# Side-chain swaps in a nanobody against dihydroneopterin triphosphate 2'-epimerase

The target was bacterial dihydroneopterin triphosphate 2'-epimerase.

Target sequence: MGTIKLKKIRARTIIGCMGIERVEKQDILINLEVKYDSTKASLSDNVEDSLNYKDLEGKVVEFVENSDFHILERLSRAILEFILQDSRIKWSSIEIEKPKALKFCDTVSYSITSDDI

Starting nanobody, numbered sequentially along the chain: QVQLVESGGGSVQAGGSLRLSCAASGSISSFFVLAWFRQAPGKGREGVAVIIRGGPPWDAVKGRFTISQDNAKNTLYLQMNSLKPEDTAMYYCAAAKKVRGLFVPPGEDDYDYWGQGTQVTVSS

Computed backbone of the complex, before any changes:
């Protein structure tokens, strides 16, 4: 079982409950981990046997940028449910950051794994 | 502005198959989420299949239903196999331009565009 990590995926989306948050997109960062059976790919050296992380990144960004959830808990869960439709993914972890959401810290984030849903 | 119109409903014996169609008056590719719902008499409307752009099709009935789309024909399909009497319902297509809620299973409040429905009746 191998792990692909997509670190600090940049996306802009509607997220949050405040009035301005419902109409102006915010920058967020997404840290995503997926586990899949990489045995065949590791033996064949064939990209077609691998989980395509470029496609995964693109699908996640497109999903997020076409969403308007209110809270990170819901957005995180929705992304996990979306990507877990691919049966090759056996486990996943997601963390979503809103780096400019709070006055007194650098960022706020929420994380869950496929074990938690 | 976009209108959705279902067709292909009818009566069928248990074990049979039907293919429902949903024609869109505009570009079906403009929707990020496409779904089929059904409503049996005396019951609430429930989601039975969904497809999200870039994702695989999903159904609520253990692979008996397959949602698909043909962008060239601006048509959404529901292939219904191994039909059972409990599948008897009015079937609706639905669409949304954004993801607003849980989509597996589909929630009816998360969709903006609806057809008027087509009846499917499965006899034993």
């Amino acid at each position: 079982m191998g792990t692909i990590k997509l670190k600090k995926i940049r996306a802009r989306t509607i997220i949050g409950c405040m009035g301005i948050e419902r109409v102006e997109k915010q920058d967020i960062l997404i840290n995503l981990e997926v586990k899949y059976d990489s045995t065949k790919a590791s033996l064949s050296d064939n990209v077609e046997d691998s989980l395509n992380y470029k496609d995964l990144e693109g699908k996640v960004v497109e999903f997020v940028e076409n969403s308007d959830f209110h809270i990170l808990e819901r957005l995180s869960r929705a992304i996990l449910e979306f990507i877990l439709q691919d049966s090759r993914i056996k486990w996943s972890s997601i963390e979503i950051e809103k780096p400019k959401a709070l006055k007194f810290c650098d960022t706020v984030s929420y994380s869950i794994t496929s074990d938690d849903i | 502005q976009v209108q959705l119109v279902e067709s292909g409903g009818g009566s069928v014996q248990a074990g049979g198959s039907l293919r429902l169609s949903c024609a869109a008056s505009g570009s079906i590719s403009s929707f990020f989420v496409l779904a089929w719902f059904r409503q049996a008499p005396g019951k609430g409307r429930e989601g039975v299949a969904v497809i999200i752009r870039g994702g695989p099709p999903w159904d609520a009935v253990k692979g008996r239903f397959t949602i698909s789309q043909d962008n060239a024909k601006n048509t959404l399909y529901l292939q219904m196999n191994s039909l059972k009497p409990e599948d008897t319902a009015m079937y609706y297509c639905a669409a949304a331009k954004k993801v607003r809620g849980l989509f597996v299973p589909p929630g009816e409040d998360d969709y903006d565009y609806w057809g008027q429905g087509t009846q499917v009746t499965v006899s034993s």

All structures and effects on binding described here were computed by a prediction model, and none was measured in a laboratory.

## Trial 1: R100F + G101I

According to the structural model, R100F + G101I in the binder's CDR3 decreased binding to the target. In the starting design, R100 had grazed target D68 and F69, while G101 had lain at the edge of target F69 and R74. With large hydrophobic side chains at both positions, the binder could not be placed reliably. The pair removed a positive charge and a flexible glycine together, so either loss, or the added bulk, could have been responsible. The starting design remained the running best.

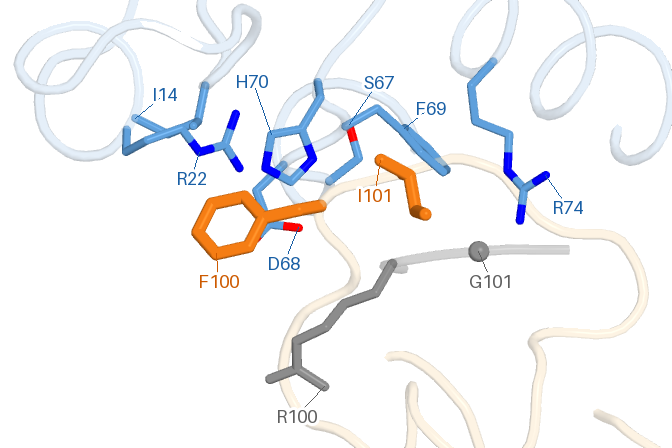
R100F + G101I laid onto the earlier pose, with old side chains in gray, new ones in orange and target residues, including D68, F69 and R74, in blue. Dashes in these pictures mark polar contacts in a single prediction; the text follows the consensus of the predictions, so the two can differ.

## Trial 2: F32L

Predicted binding of the target deteriorated after F32L. In CDR1, F32 had rested against target E62, F63 and N66, which lie together on a helix. The leucine variant gave no dependable arrangement of the complex. Leucine is hydrophobic but smaller than phenylalanine and lacks its flat face, suggesting that this patch needed the broad surface of the ring. F32 was retained.

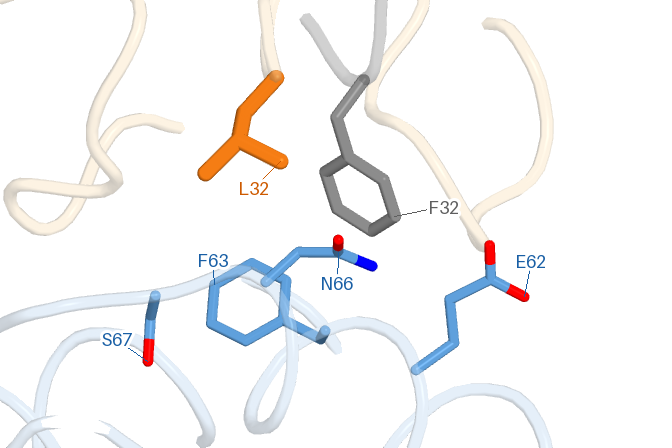
F32L beside target E62, F63, N66 and S67.

## Trial 3: G55I

Compared with the running best, G55I in CDR2 produced looser predicted binding. G55 had made only glancing contact with target F82, and the variant's position on the target was uncertain. Although isoleucine can pack well against an aromatic ring, its branched side chain also restricts the backbone. The loop may have needed the flexibility or small size of glycine next to binder P56. The swap was dropped.

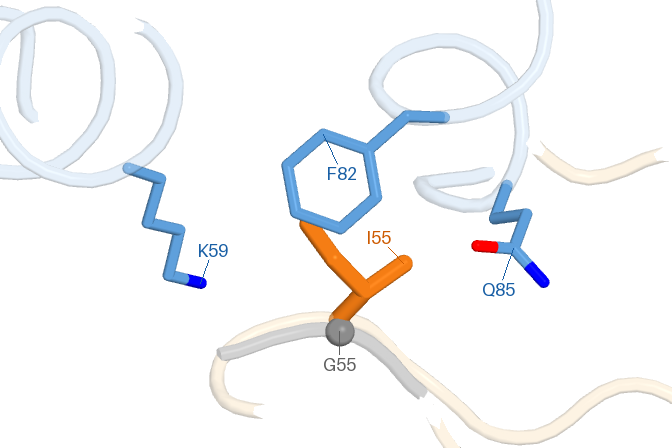
G55I superimposed on the earlier pose, near target K59, F82 and Q85.

## Trial 4: R100V

In the predictions, R100V appeared to compromise binding. This trial changed the CDR3 arginine while leaving binder G101 intact, and the model found no convincing fit to the target. R100 had only brushed target D68 and F69, but a long, positive side chain may have suited the acidic neighborhood of D68 even without close contact. Valine offered neither the reach nor the charge, and it was not kept.

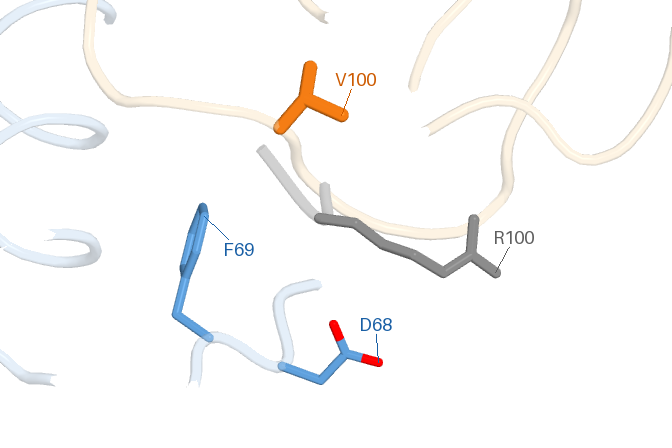
R100V laid onto the earlier pose, with target D68 and F69.

## Trial 5: R100K

According to the structural model, R100K left binding to the target essentially unaffected. Lysine made the same light contact with target D68 and F69 as arginine had, although elsewhere binder F103 stopped packing against target A78. Set beside the valine result, this suggested that a long, positively charged side chain mattered more here than arginine's particular head group. With no clear gain, the running best kept R100.

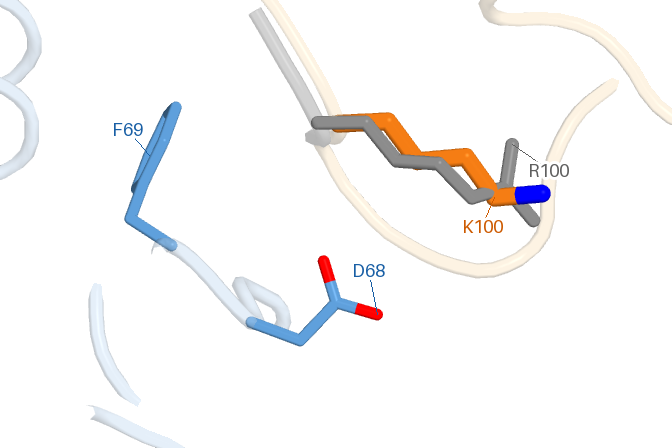
R100K next to target D68 and F69.

## Trial 6: R100L

Modelled binding deteriorated after R100L. The variant had no trustworthy placement, so it was unclear whether leucine could reach target F69, which arginine had skimmed. Leucine is longer than valine and branches farther from the backbone, yet it also fared poorly. That made valine's shape a less likely explanation than the loss of charge near target D68. The swap was discarded.

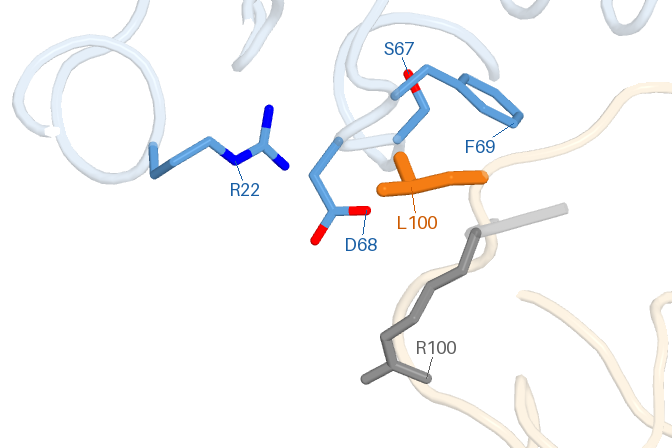
R100L overlaid on the earlier pose, among target R22, S67, D68 and F69.

## Trial 7: R100A

R100A in the binder produced looser computed binding than the running best. Cutting the side chain back to a methyl group left the complex poorly defined. Alanine is unlikely to crowd target D68 or F69, so the result pointed to the loss of something arginine supplied. Among the replacements tried here, only lysine had preserved both the positive charge and the predicted binding. The starting design was still the running best.

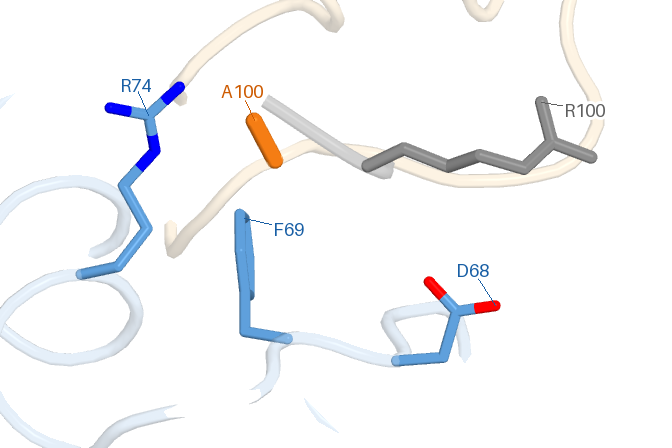
R100A placed on the earlier pose, with target D68, F69 and R74.

## Trial 8: L102Q

In the predictions, L102Q appeared to boost binding greatly. L102 in CDR3 had packed against target R74, whereas glutamine only grazed it. Nearby, binder V99 exchanged its contact with target F69 for one with target S67.

These small changes did not explain so large a gain. A polar amide may have been easier to accommodate beside the charged R74 in this arrangement, or may have let the loop settle differently. The L102Q variant became the running best.

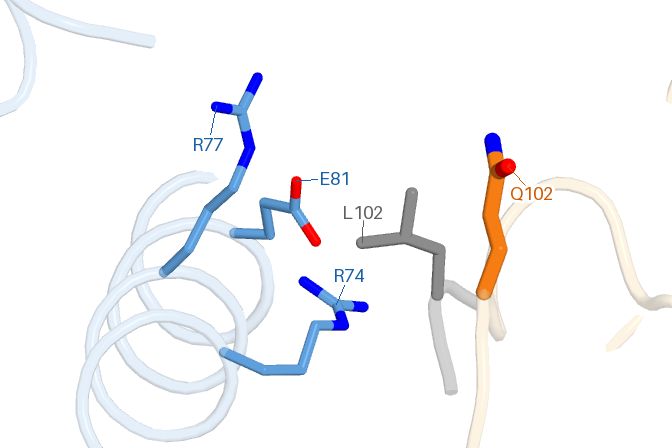
L102Q with target R74, R77 and E81.

## Trial 9: F103L

According to the structural model, F103L increased binding to the target. F103 in CDR3 had sat against target F63, A78, E81 and F82, and leucine kept all of those partners. Elsewhere, binder R100 formed a salt bridge with target D68, consistent with the earlier preference for a positive charge at that position.

The aromatic ring was therefore dispensable at this largely hydrophobic patch. The smaller leucine may have allowed CDR3 to sit in a way that brought the charged pair together. F103L was carried forward alongside L102Q.

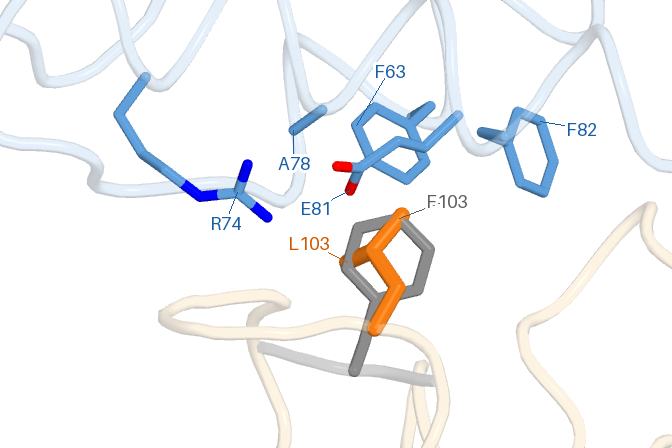
F103L among target F63, R74, A78, E81 and F82.

## Trial 10: K98R + G101R

Predicted binding deteriorated after K98R + G101R in CDR3. R98 packed against target N66 and D68 as lysine had, and R101 kept the backbone hydrogen bond to target R74 that G101 made in the running best. The losses lay elsewhere: binder R100 gave up its salt bridge with target D68, and binder L103 no longer packed against target E81.

Arginines on either side of R100 may have crowded the loop, or the added charge may have been unfavorable near target R74. The trial did not separate the two swaps, and neither was kept.

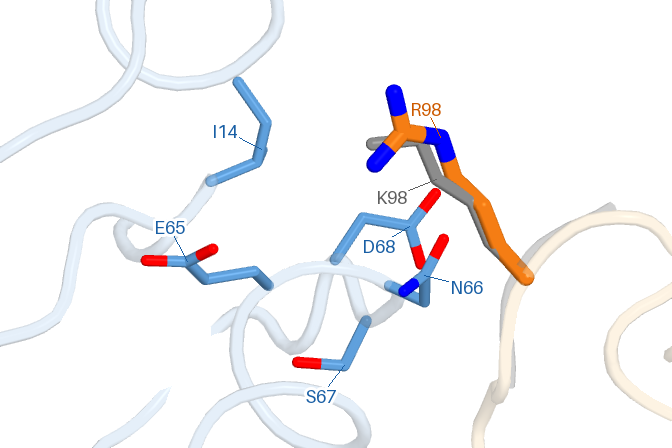
K98R near target N66, S67 and D68.

## Trial 11: G101D

Compared with the running best, G101D produced much looser predicted binding. G101 had engaged target R74 through its backbone, and with aspartate the model could not settle on a bound arrangement. An acidic side chain might in principle pair with R74, but it would also lie near target D68 and could compete for binder R100. The loss of glycine's compactness and freedom was an equally plausible cause. The swap was rejected.

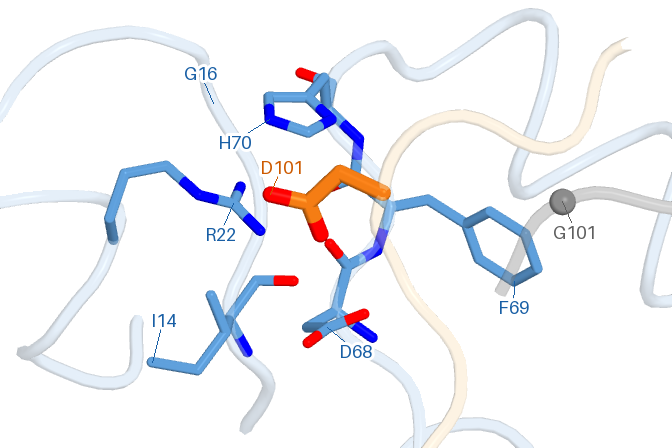
G101D laid onto the earlier pose, near target R22, D68, F69 and H70.

## Trial 12: G101P

In the predictions, G101P appeared to compromise binding severely. No reliable complex emerged, so the fate of the backbone hydrogen bond to target R74 was unknown. Proline locks the backbone into a narrow range of angles and removes its amide hydrogen. Since residues as different as aspartate and proline were both very costly, the simplest inference was that this part of CDR3 depended on glycine itself. G101 stayed.

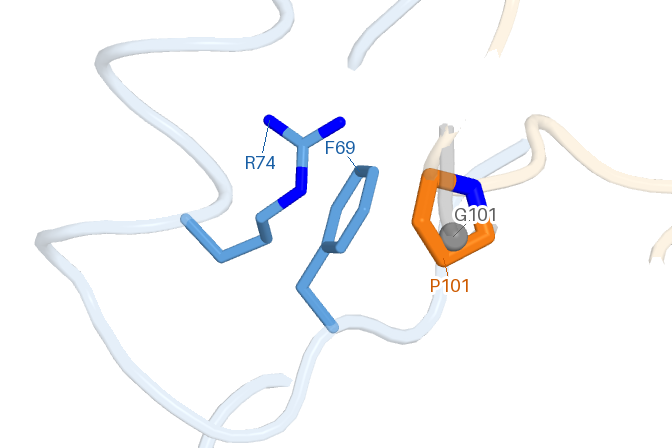
G101P beside target F69 and R74.

## Trial 13: G55D + V99S

According to the structural model, G55D + V99S sharply decreased binding to the target. G55 had lightly touched target F82 and Q85. V99 had packed against target F63 and S67 while its backbone hydrogen-bonded to that of target N66. The variant could not be positioned with any certainty.

Serine would offer less hydrophobic surface to F63, and aspartate would put a charge near F82 while restricting CDR2. Either or both could have caused the decline, and the running best was unchanged.

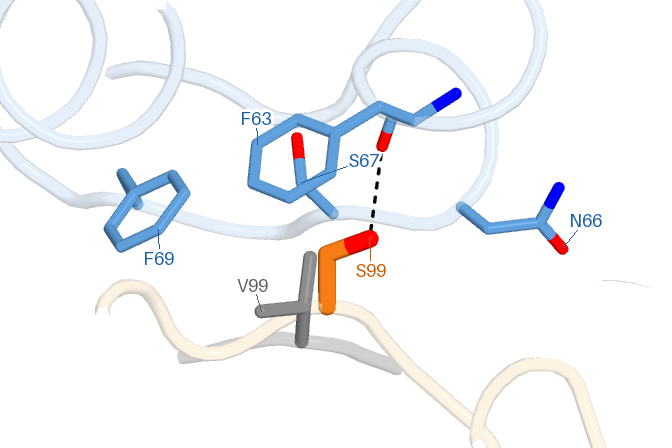
V99S with target F63, N66, S67 and F69.

## Trial 14: G55I + R100Y

Computed binding deteriorated greatly after G55I + R100Y, and the geometry of the complex was left unresolved. Tyrosine could not reproduce the salt bridge between binder R100 and target D68, while isoleucine added bulk where glycine had skirted target F82 and Q85. G55I alone had been unfavorable in the starting design, as had uncharged replacements for R100. Both swaps may thus have contributed, in unknown shares, and both were dropped.

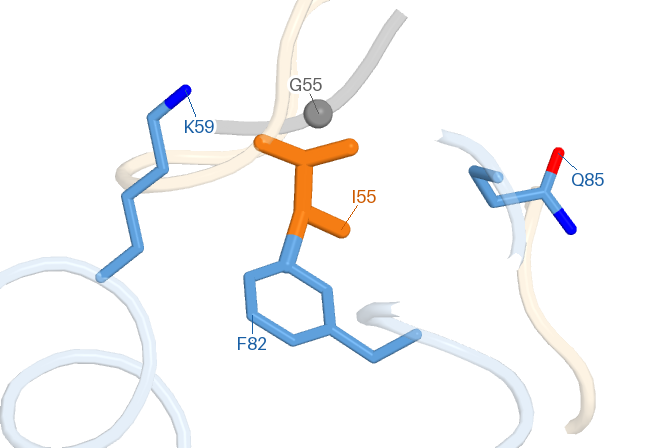
G55I near target K59, F82 and Q85.

## Trial 15: Q102L + P105Q

Compared with the running best, Q102L + P105Q in CDR3 produced tighter predicted binding. Q102 had only brushed target R74, but the restored leucine packed against target R74, R77 and A78, a broader footprint than it had in the starting design. Alanine and the aliphatic stems of arginines offer a suitable surface for leucine. Binder position 105 had no persistent contact with the target as either proline or glutamine.

The interface also shifted elsewhere. The backbones of binder P56 and R100 gained hydrogen bonds to target Q85 and R74, respectively, and binder V99 gained a backbone-to-backbone bond with target D68. Binder R53 lost its packing and salt bridge with target E62, and binder G101 lost its bond to target R74.

Replacing this same leucine had helped in trial 8, so its value may have depended on its surroundings, which now included L103 and Q105. Removing the proline could have freed CDR3 to reseat, but neither swap was tested alone in this background. Both were carried forward.

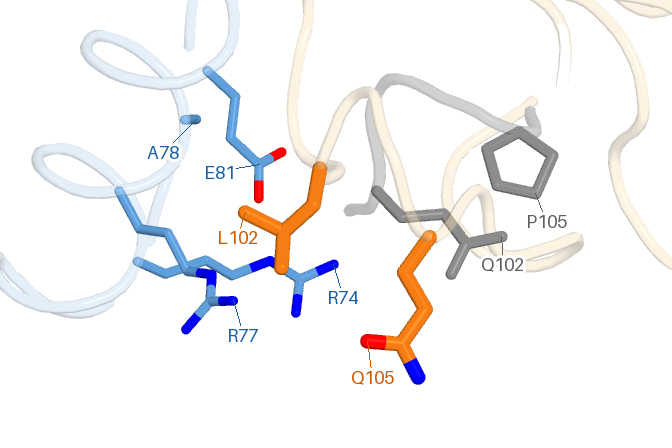
Q102L + P105Q with target R74, R77, A78 and E81.

## Trial 16: L103I

In the predictions, L103I appeared to compromise binding. In the new running best, L103 packed against target E81 and Q85 and made a backbone hydrogen bond to E81. Isoleucine kept that bond and the Q85 contact but packed against target F82 in place of E81. The neighboring binder residue V104 also lost its own backbone bond to E81. Moving the side-chain branch closer to the main chain may have distorted this stretch of the loop. L103 was retained.

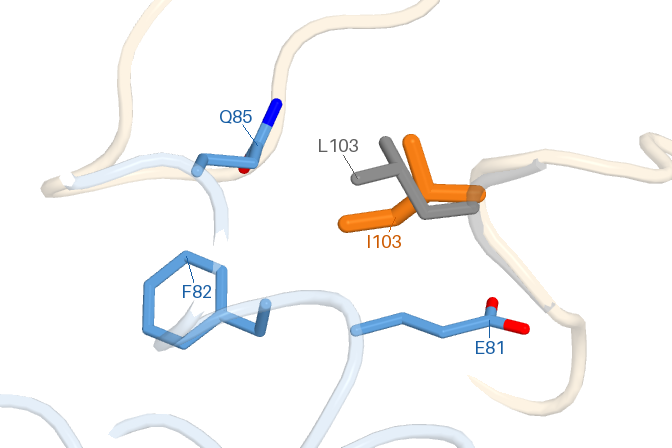
L103I beside target E81, F82 and Q85.

## Trial 17: V99T

According to the structural model, V99T left binding to the target about the same. Threonine kept valine's packing against target F63 and S67 and its backbone hydrogen bonds with target N66 and D68, although the contact with target F69 was lost. The two side chains are similar in size and branching, which probably explained why a hydroxyl group was tolerated. The running best kept V99.

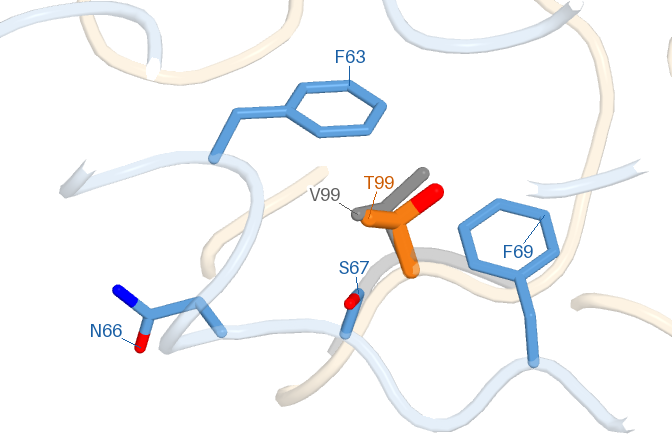
V99T among target F63, N66, S67 and F69.

## The final design and what the target favors

The best design overall came from trial 15 and differed from the start by F103L + P105Q, since position 102 had returned to leucine. It was predicted to bind far better than the starting nanobody, and its interface was modelled with confidence.

Final sequence: QVQLVESGGGSVQAGGSLRLSCAASGSISSFFVLAWFRQAPGKGREGVAVIIRGGPPWDAVKGRFTISQDNAKNTLYLQMNSLKPEDTAMYYCAAAKKVRGLLVQPGEDDYDYWGQGTQVTVSS

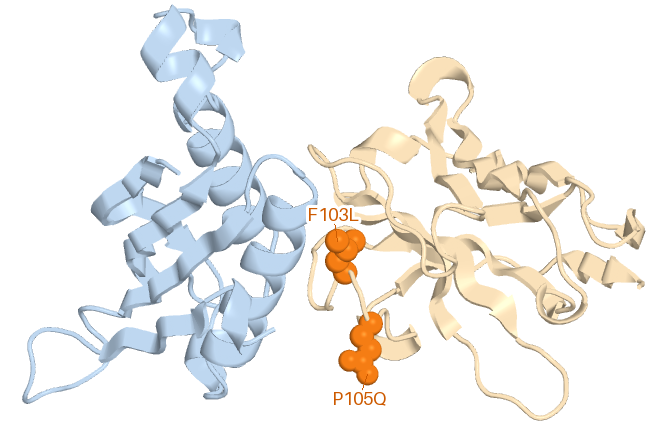
The whole final complex, with the target in pale blue, the binder in pale orange and the side chains changed by F103L + P105Q as orange spheres.

The predictions favored a binder that covered the helical surface around target F63 with nonpolar side chains. Binder F32 lay against target E62, F63 and N66, where its ring did better than leucine. Binder I52, which was never varied, packed against target F63 and F82. Binder position 99 suited a small branched residue, valine or threonine, with its backbone bonded to target N66 and D68.

Around the target's charged residues, the model favored a long, positive side chain at binder position 100, near target D68, followed by glycine at 101. Leucine at 102 fitted against target R74, R77 and A78 when accompanied by binder L103 and Q105, although glutamine had done much better in the starting loop. At 103, leucine was preferred to both phenylalanine and isoleucine, and the backbones of binder L103 and V104 held target E81. Further support came from binder K98 against target N66, S67 and D68, from backbone bonds of binder G54 and P56 to target K59 and Q85, and from a salt bridge between binder D110 and target R74.

The predictions argued against uncharged residues at binder position 100, against replacing G55 or G101, and against K98R + G101R as a pair. They also favored judging each swap by its effect on the whole loop, since even conservative changes made or broke polar contacts at neighboring positions.